Mutating a minibinder against a Larkinella HTH LytTR-type domain

Target, an HTH LytTR-type domain-containing protein from Larkinella (possibly just one domain of it): MESTLVTHLSGWGNYTRIHYADGKEKVVCRTLKRALAKTPFSHFIRIHRKTAVNPFFVARIRWPANAQAGSARCIIKGSASPGGQSLTVSRRRIALVRRQFDQYHHVADGHS

Starting binder, 87 residues: QIYDIEFIFDLSEPGGSVELYVKTEDGTIKYTLTNLSPKQMKSLMKEHDKLLGGDEFDEDKALKFLKFVLKVAKTLSPKNFKVENLN

Modelled complex:
């Protein structure tokens, strides 16, 4: 199973939805934690209890102004939606997600 | 000897489809069933949850699930069942 066209994963119980850039979906019968444990999804970044993103499909992250301003927003490339798809980064994961995205800084900020 | 099974269902196509990856020391065998009825899809998902829903892998339960998948495959037209050796 290839991950190069997968934008993000969403967990629900013992299942994980696999979201493709073309809008197709598949479901693997594994928890999100287990799906992330090895290839092809081990490089995905968990942004929410139920969500992990492919860092190569992140256009940008909108960080909150401060901790009380709410959660961060992770903007996904390549959907049919104008402006991209927006996914929530949970408040307690913001610091970790920022660190994890530092290694992908130029990819997450644009197309260079 | 089987050390893992991945069961994937695809809702993108007309008619239901599933893929079963059976991982062995000698390689992975991929079973593909297509054009499944909603009843067949539901029974496969239910049987998977019954046998393999736990956190720990059990080879005997994995073999039972594979046998159930092959039993469903026997009811399909040959064009709707494919077996591939991956490696």
């Amino acid at each position: 199973m290839e991950s190069t066209l997968v934008t993000h994963l969403s967990g629900w119980g013992n299942y994980t939805r696999i979201h493709y850039a073309d809008g197709k979906e598949k479901v693997v019968c594994r928890t999100l934690k287990r799906a992330l444990a090895k290839t092809p999804f081990s490089h995905f970044i968990r942004i929410h209890r139920k969500t992990a993103v492919n860092p190569f499909f992140v256009a940008r992250i909108r960080w909150p102004a401060n901790a009380q301003a709410g959660s961060a927003r992770c903007i996904i490339k390549g959907s049919a939606s104008p402006g991209g798809q927006s996914l929530t980064v949970s408040r307690r994961r913001i610091a970790l997600v920022r660190r994890q995205f530092d290694q992908y800084h130029h990819v997450a900020d644009g197309h260079s | 000897q089987i050390y893992d099974i991945e069961f994937i269902f695809d809702l993108s196509e007309p008619g239901g489809s599933v893929e079963l990856y059976v991982k062995t020391e000698d390689g992975t065998i991929k079973y593909t069933l297509t054009n499944l009825s909603p009843k067949q899809m539901k029974s496969l998902m239910k049987e998977h949850d019954k046998l393999l829903g736990g956190d720990e892998f059990d080879e005997d339960k994995a073999l039972k699930f594979l046998k159930f998948v092959l039993k469903v495959a026997k009811t399909l037209s040959p064009k709707n069942f494919k077996v591939e050796n991956l490696n």

The site centred on the target strand running through K26, V27 and V28 into C29 and R30. The binder's first strand lay alongside it, with backbone hydrogen bonds from F7 to target C29 and from F9 to target V27. D4 formed salt bridges with target R30 and K38, while H48 and D49, on the first helix, met target C29 and Y15 respectively.

All structures and binding changes here were computed, and none was confirmed by measurement. Each variant was built on the best design so far, called the baseline, and compared with it. Residues belong to the binder unless marked as the target's.

1. With E6P+I8S, the binder was predicted to bind about as strongly as before. On the first strand, P6 still touched target R30 but lacked the glutamate's salt bridge. S8 kept only target V28, where isoleucine had also reached target M1 and K26. The contacts did not explain why these losses cost so little. The baseline stayed.

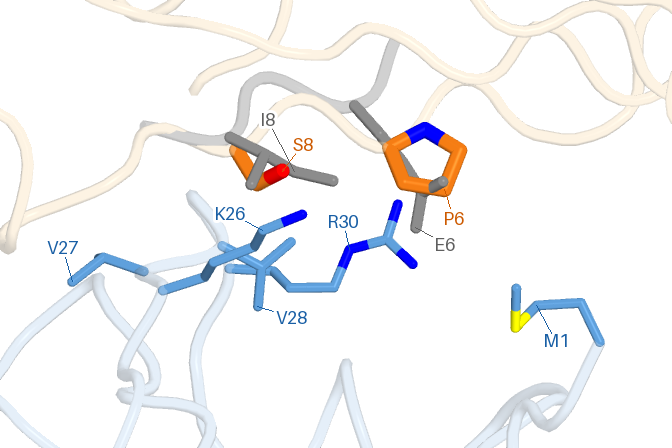
E6P+I8S near target M1, K26, V28 and R30, with old side chains gray, new ones orange and target residues blue. The close-ups each come from a single predicted structure, whose polar contacts are dashed; the text follows the consensus of the predictions, so the two can differ.

2. Next came F7M+I8V+E13I. Predicted call: greatly enhanced binding. M7 kept the backbone bond and packing at target C29, V8 kept all of isoleucine's partners, and I13, in a loop, had no lasting contact. Elsewhere, M45 gained packing against target Y15 as F9 lost it. Slimmer strand side chains may have let the surfaces settle together, but no mutation could be credited alone. This became the baseline.

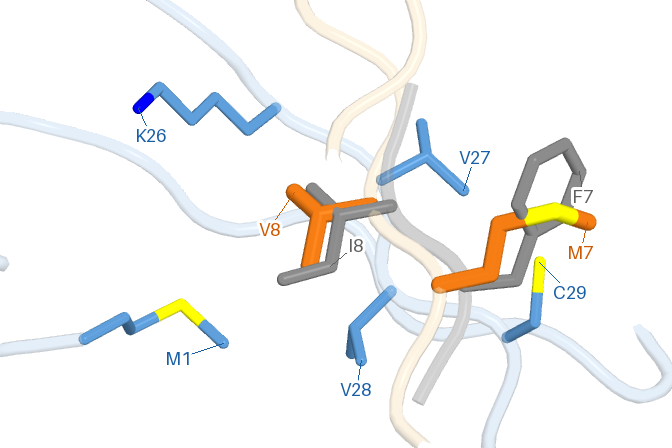
F7M+I8V beside target M1 and K26 through C29.

3. Once E6M was made, the binder was expected to grip more tightly than the baseline. Methionine gave up the salt bridge to target R30 but kept the packing against target V28 and R30, adding target M1 and P40. K23 also gained a hydrogen bond to target T39. Covering this largely nonpolar patch was apparently worth more than the charge pair. E6M was carried forward.

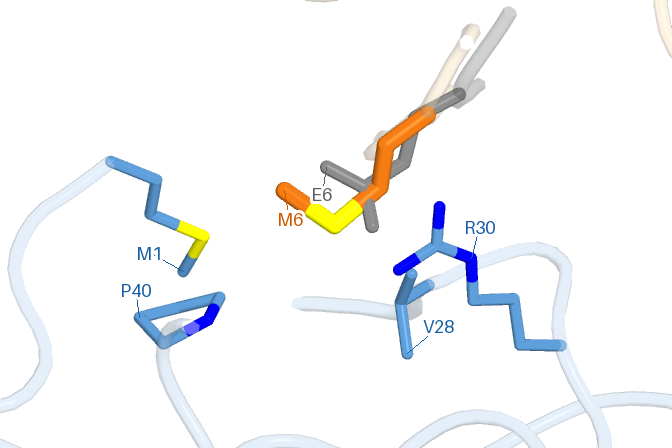
E6M among target M1, V28, R30 and P40.

4. Mutated by M6S, the binder was predicted to bind far less strongly. Serine only grazed target V28 and R30 and no longer reached target M1 or P40, and D49 lost its hydrogen bond to target Y15. A short polar side chain presumably left the patch uncovered. M6 stayed.

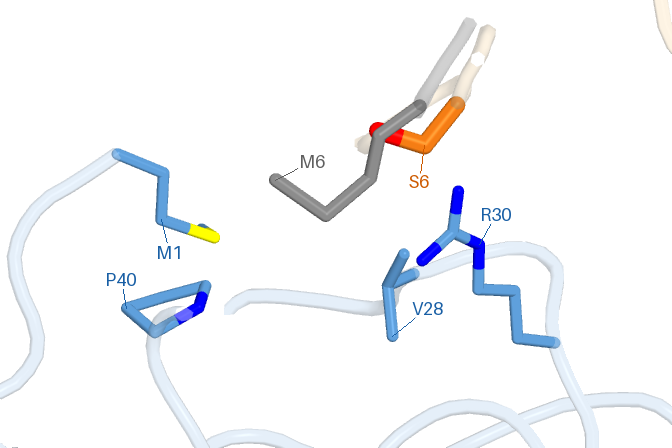
M6S against target M1, V28, R30 and P40.

5. For D4Y+G54Q, the predicted call was sharply reduced binding. Y4 leaned on target K38 but could not replace the salt bridges to target R30 and K38, and M6 lost target P40. In the loop, Q54 gained a backbone hydrogen bond to target R34. Removing the acid between two positive residues was a plausible cause, though it was not tested alone. Neither mutation was kept.

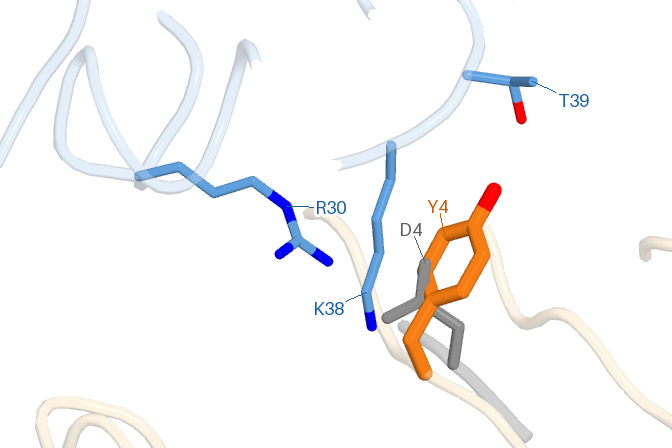
D4Y near target R30, K38 and T39.

6. With V8M+H48V in place, the modelled grip was much looser than the baseline's. M8 traded target V28 for target M1, while V48 kept target C29 and added target Y15. M6 lost target P40, and E19 lost its salt bridge to target K26. The longer side chain at position 8 may have disturbed its neighbours, but the helix mutation could also have contributed. Both were dropped.

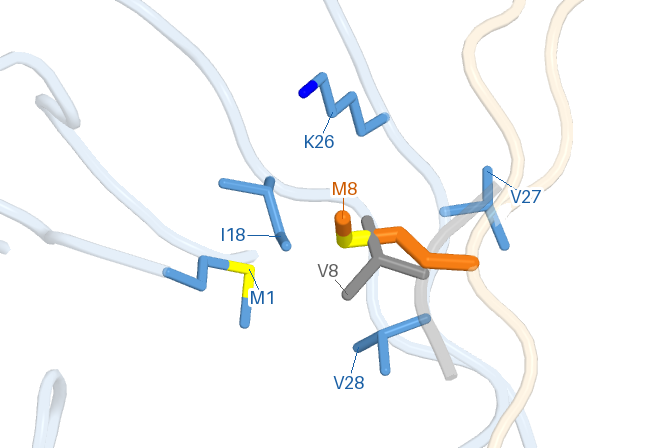
V8M near target M1, I18, K26, V27 and V28.

7. Given D49A, the binder was predicted to bind less strongly. Aspartate had hydrogen-bonded to target Y15, whereas alanine made no stable contact. With nothing else shifting, this suggested that the bond from the helix was useful. D49 stayed.

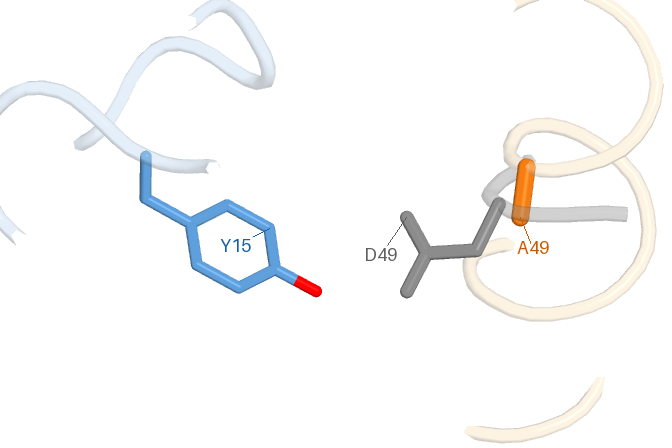
D49A opposite target Y15.

8. Then came H48R. Predicted call: reduced binding. Arginine still packed against target C29 and added a hydrogen bond to its backbone, but neighbouring D49 lost its bond to target Y15. The new bond seemingly failed to make up for displacing histidine and that interaction. H48 was retained.

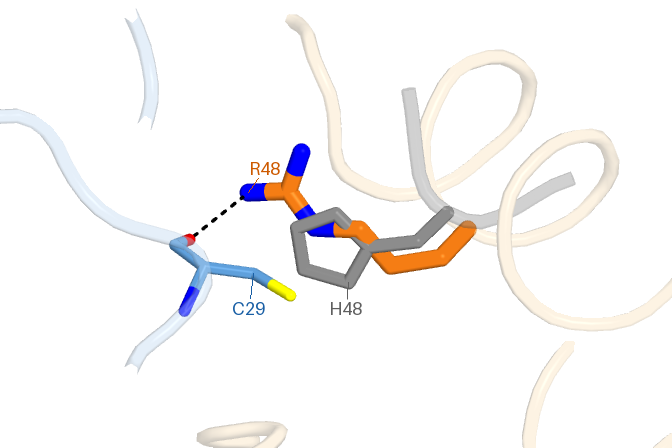
H48R beside target C29.

9. Once M6L+V8M+Y21H was made, the binder was expected to hold on far more loosely. L6 kept target V28 and R30 but missed target M1 and P40. M8 exchanged target K26 for target M1, and H21, on the second strand, touched target M1 as tyrosine had. Branched leucine may have lacked methionine's reach, although V8M had also appeared in variant 6. The baseline was unchanged.

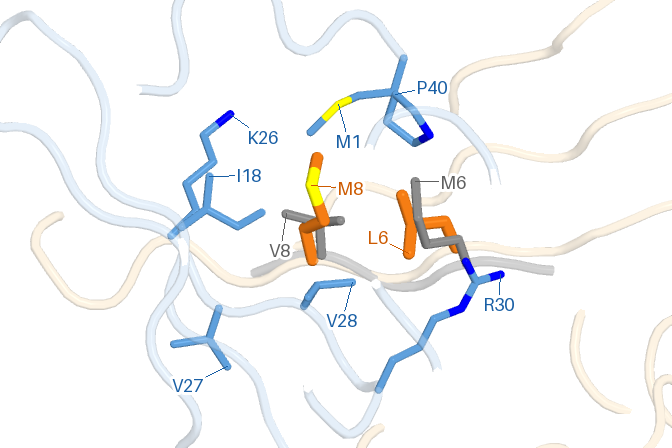
M6L+V8M near target M1, K26, V28, R30 and P40.

10. Carrying V8I+H48S, the binder was predicted to bind more weakly. I8 still met target K26 and V28, and S48 still met target C29. However, M6 lost target M1 and P40, and M7 lost its packing on target C29. New polar contacts, including a salt bridge from D4 to target R34, apparently did not offset the poorer packing. Neither mutation was adopted.

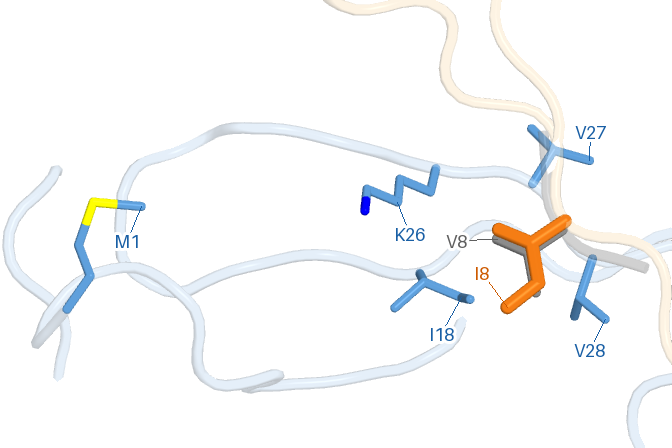
V8I near target M1, I18, K26, V27 and V28.

11. For D4E+D10T+M45W, the computed call was greatly reduced binding. E4 preserved the salt bridges to target R30 and K38. T10, though, lost aspartate's packing against target K26, and W45 left target Y15 and merely brushed target C29. M6 also lost target P40. Tryptophan may have been too bulky for this helix position, but the three effects could not be separated. All were discarded.

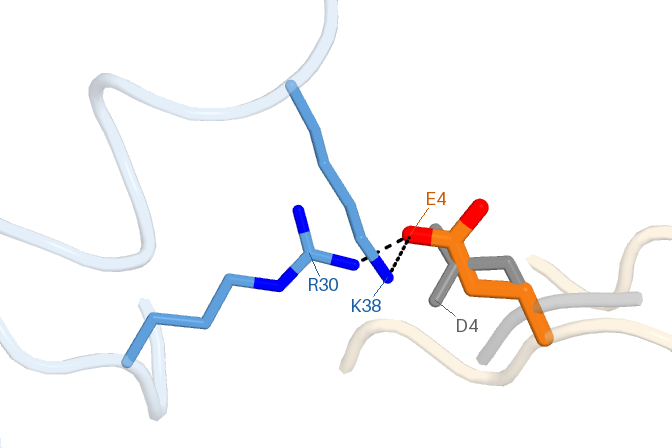
D4E between target R30 and K38.

12. After I5V, the predicted grip was about as tight as the baseline's. Both side chains made only glancing contact with target R30, so removing one carbon probably changed little at the interface. I5 stayed.

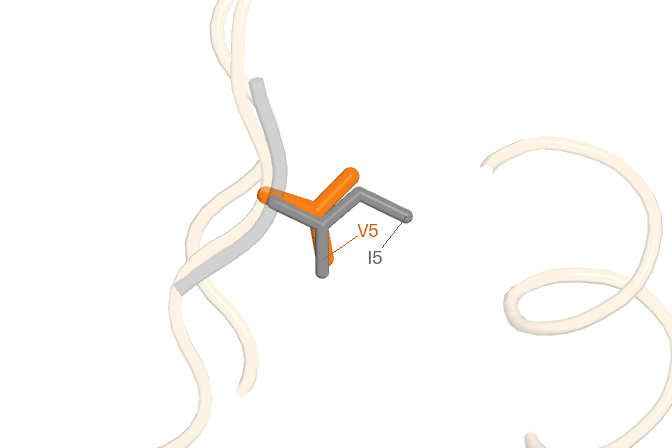
I5V, with no target residue close enough to be drawn.

13. With M6F+D10Y, the binder was predicted to bind far less strongly. No reliable bound arrangement emerged, so the new contacts were unknown. Rigid rings might have fitted poorly where M6 had spanned its patch and D10 had met target K26, but that remained a guess. The baseline stood.

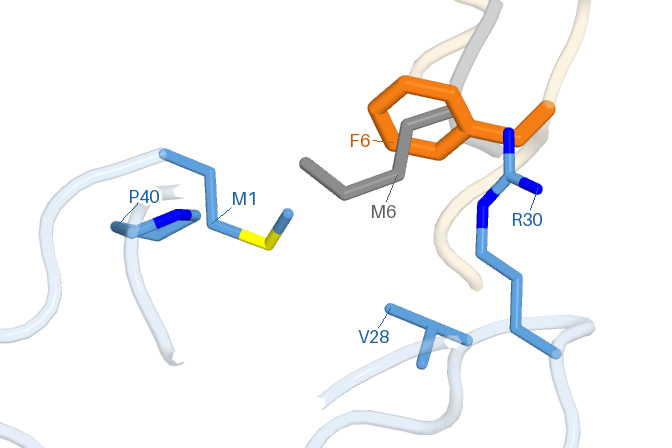
M6F with target M1, V28, R30 and P40.

14. Next was D4L+V8L+D10S. Predicted call: severely reduced binding. This complex could not be modelled with confidence either. Leucine could not have formed D4's salt bridges to target R30 and K38, and the other two mutations altered residues that had rested on target K26. Any of these might have mattered, and none was kept.

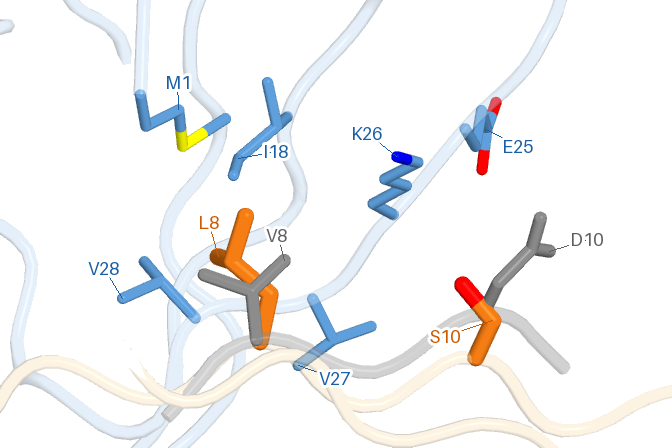
V8L+D10S laid onto the earlier design's pose, near target E25, K26, V27 and V28.

15. Once M7V was made, the binder was expected to grip more loosely. Valine retained both the backbone bond and the packing at target C29, but F9 lost its packing against target V27. A short, branched side chain may have supported the paired strands less well than flexible methionine. M7 stayed.

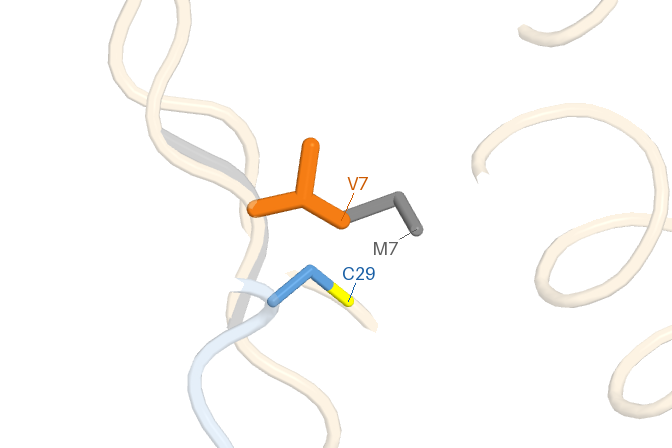
M7V beside target C29.

16. Mutated by F9M+L11F, the binder was predicted to bind more strongly. M9 kept the backbone bond to target V27 and the packing on target C29, but its side chain released V27. F11, in the following loop, now covered that target valine, whereas leucine had made no consistent contact. E19's salt bridge to target K26 disappeared. The pair seemed to share the nonpolar surface better, though neither was tested alone. This became the baseline.

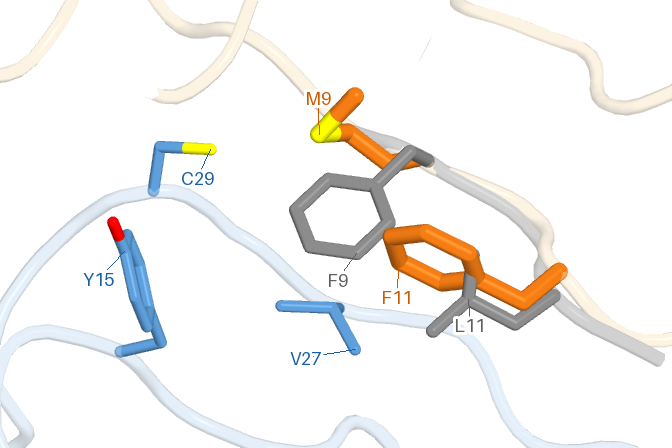
F9M+L11F near target Y15, V27 and C29.

17. For H48V alone, the predicted call was reduced binding. Valine still touched target C29, but M6 lost target P40 and K23 lost its hydrogen bond to target T39. Since arginine had also fared worse, as had serine in combination, histidine's shape may have helped seat the whole binder. H48 stayed.

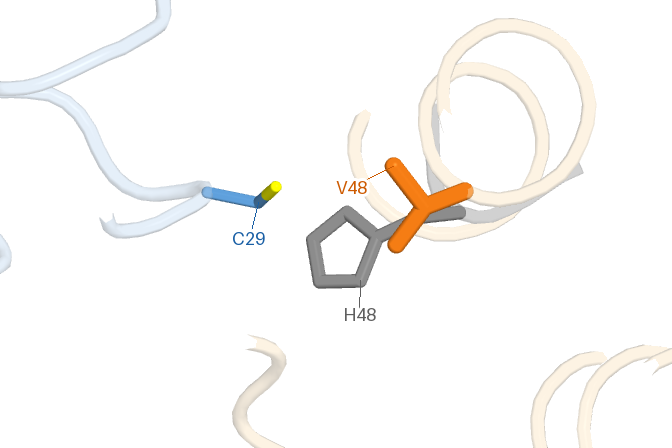
H48V beside target C29.

18. With D4G+M6G+M45F in place, the modelled grip was far looser. The binder moved to a different pose, with the glycines skimming target W63 through N66 and F45 lying against target W63, R98 and D102. Stripping the side chains that had held target R30, K38 and P40 probably helped dislodge it. The variant was dropped.

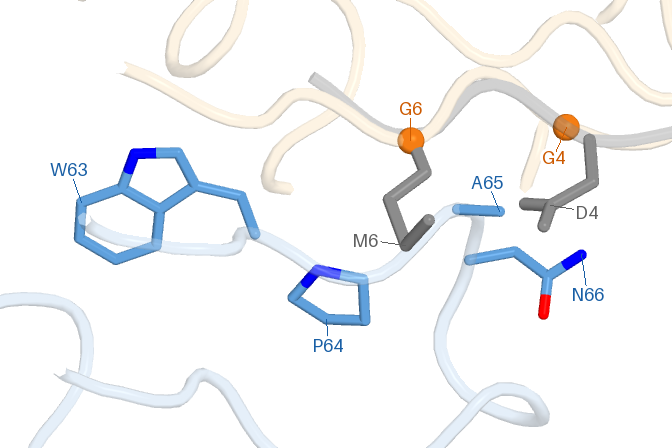
D4G+M6G near target W63, P64, A65 and N66, with the old binder laid onto the new pose.

The best design was variant 16, carrying E6M+F7M+I8V+F9M+L11F+E13I. It had a confidently modelled interface and was predicted to bind far better than the start.

Final sequence: QIYDIMMVMDFSIPGGSVELYVKTEDGTIKYTLTNLSPKQMKSLMKEHDKLLGGDEFDEDKALKFLKFVLKVAKTLSPKNFKVENLN

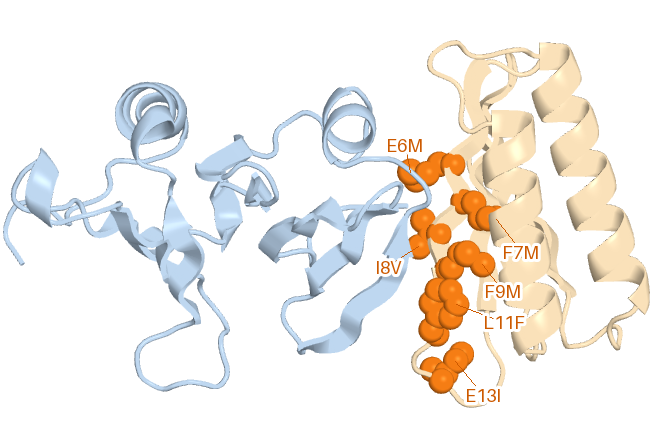
The final complex, with the target pale blue, the binder pale orange and side chains that differ from the start as orange spheres.

Overall, the predictions favored a binder strand paired with target V27 and C29 and lined with well-fitted nonpolar side chains. Single mutations supported methionine at position 6, spanning target M1, V28, R30 and P40, and methionine at 7, against target C29. On the helix they supported histidine at 48, also against target C29, and aspartate at 49, bonding to target Y15. Position 5 tolerated valine.

Combined mutations pointed less firmly to an acid at 4 for target R30 and K38, a compact valine at 8, aspartate at 10, methionine at 45, and M9 paired with F11 around target V27. The predictions argued against shortening the side chains at 6, 7 or 49 and against replacing H48. More tentatively, they argued against removing the charge at 4 or adding bulk at 6, 8, 10 or 45.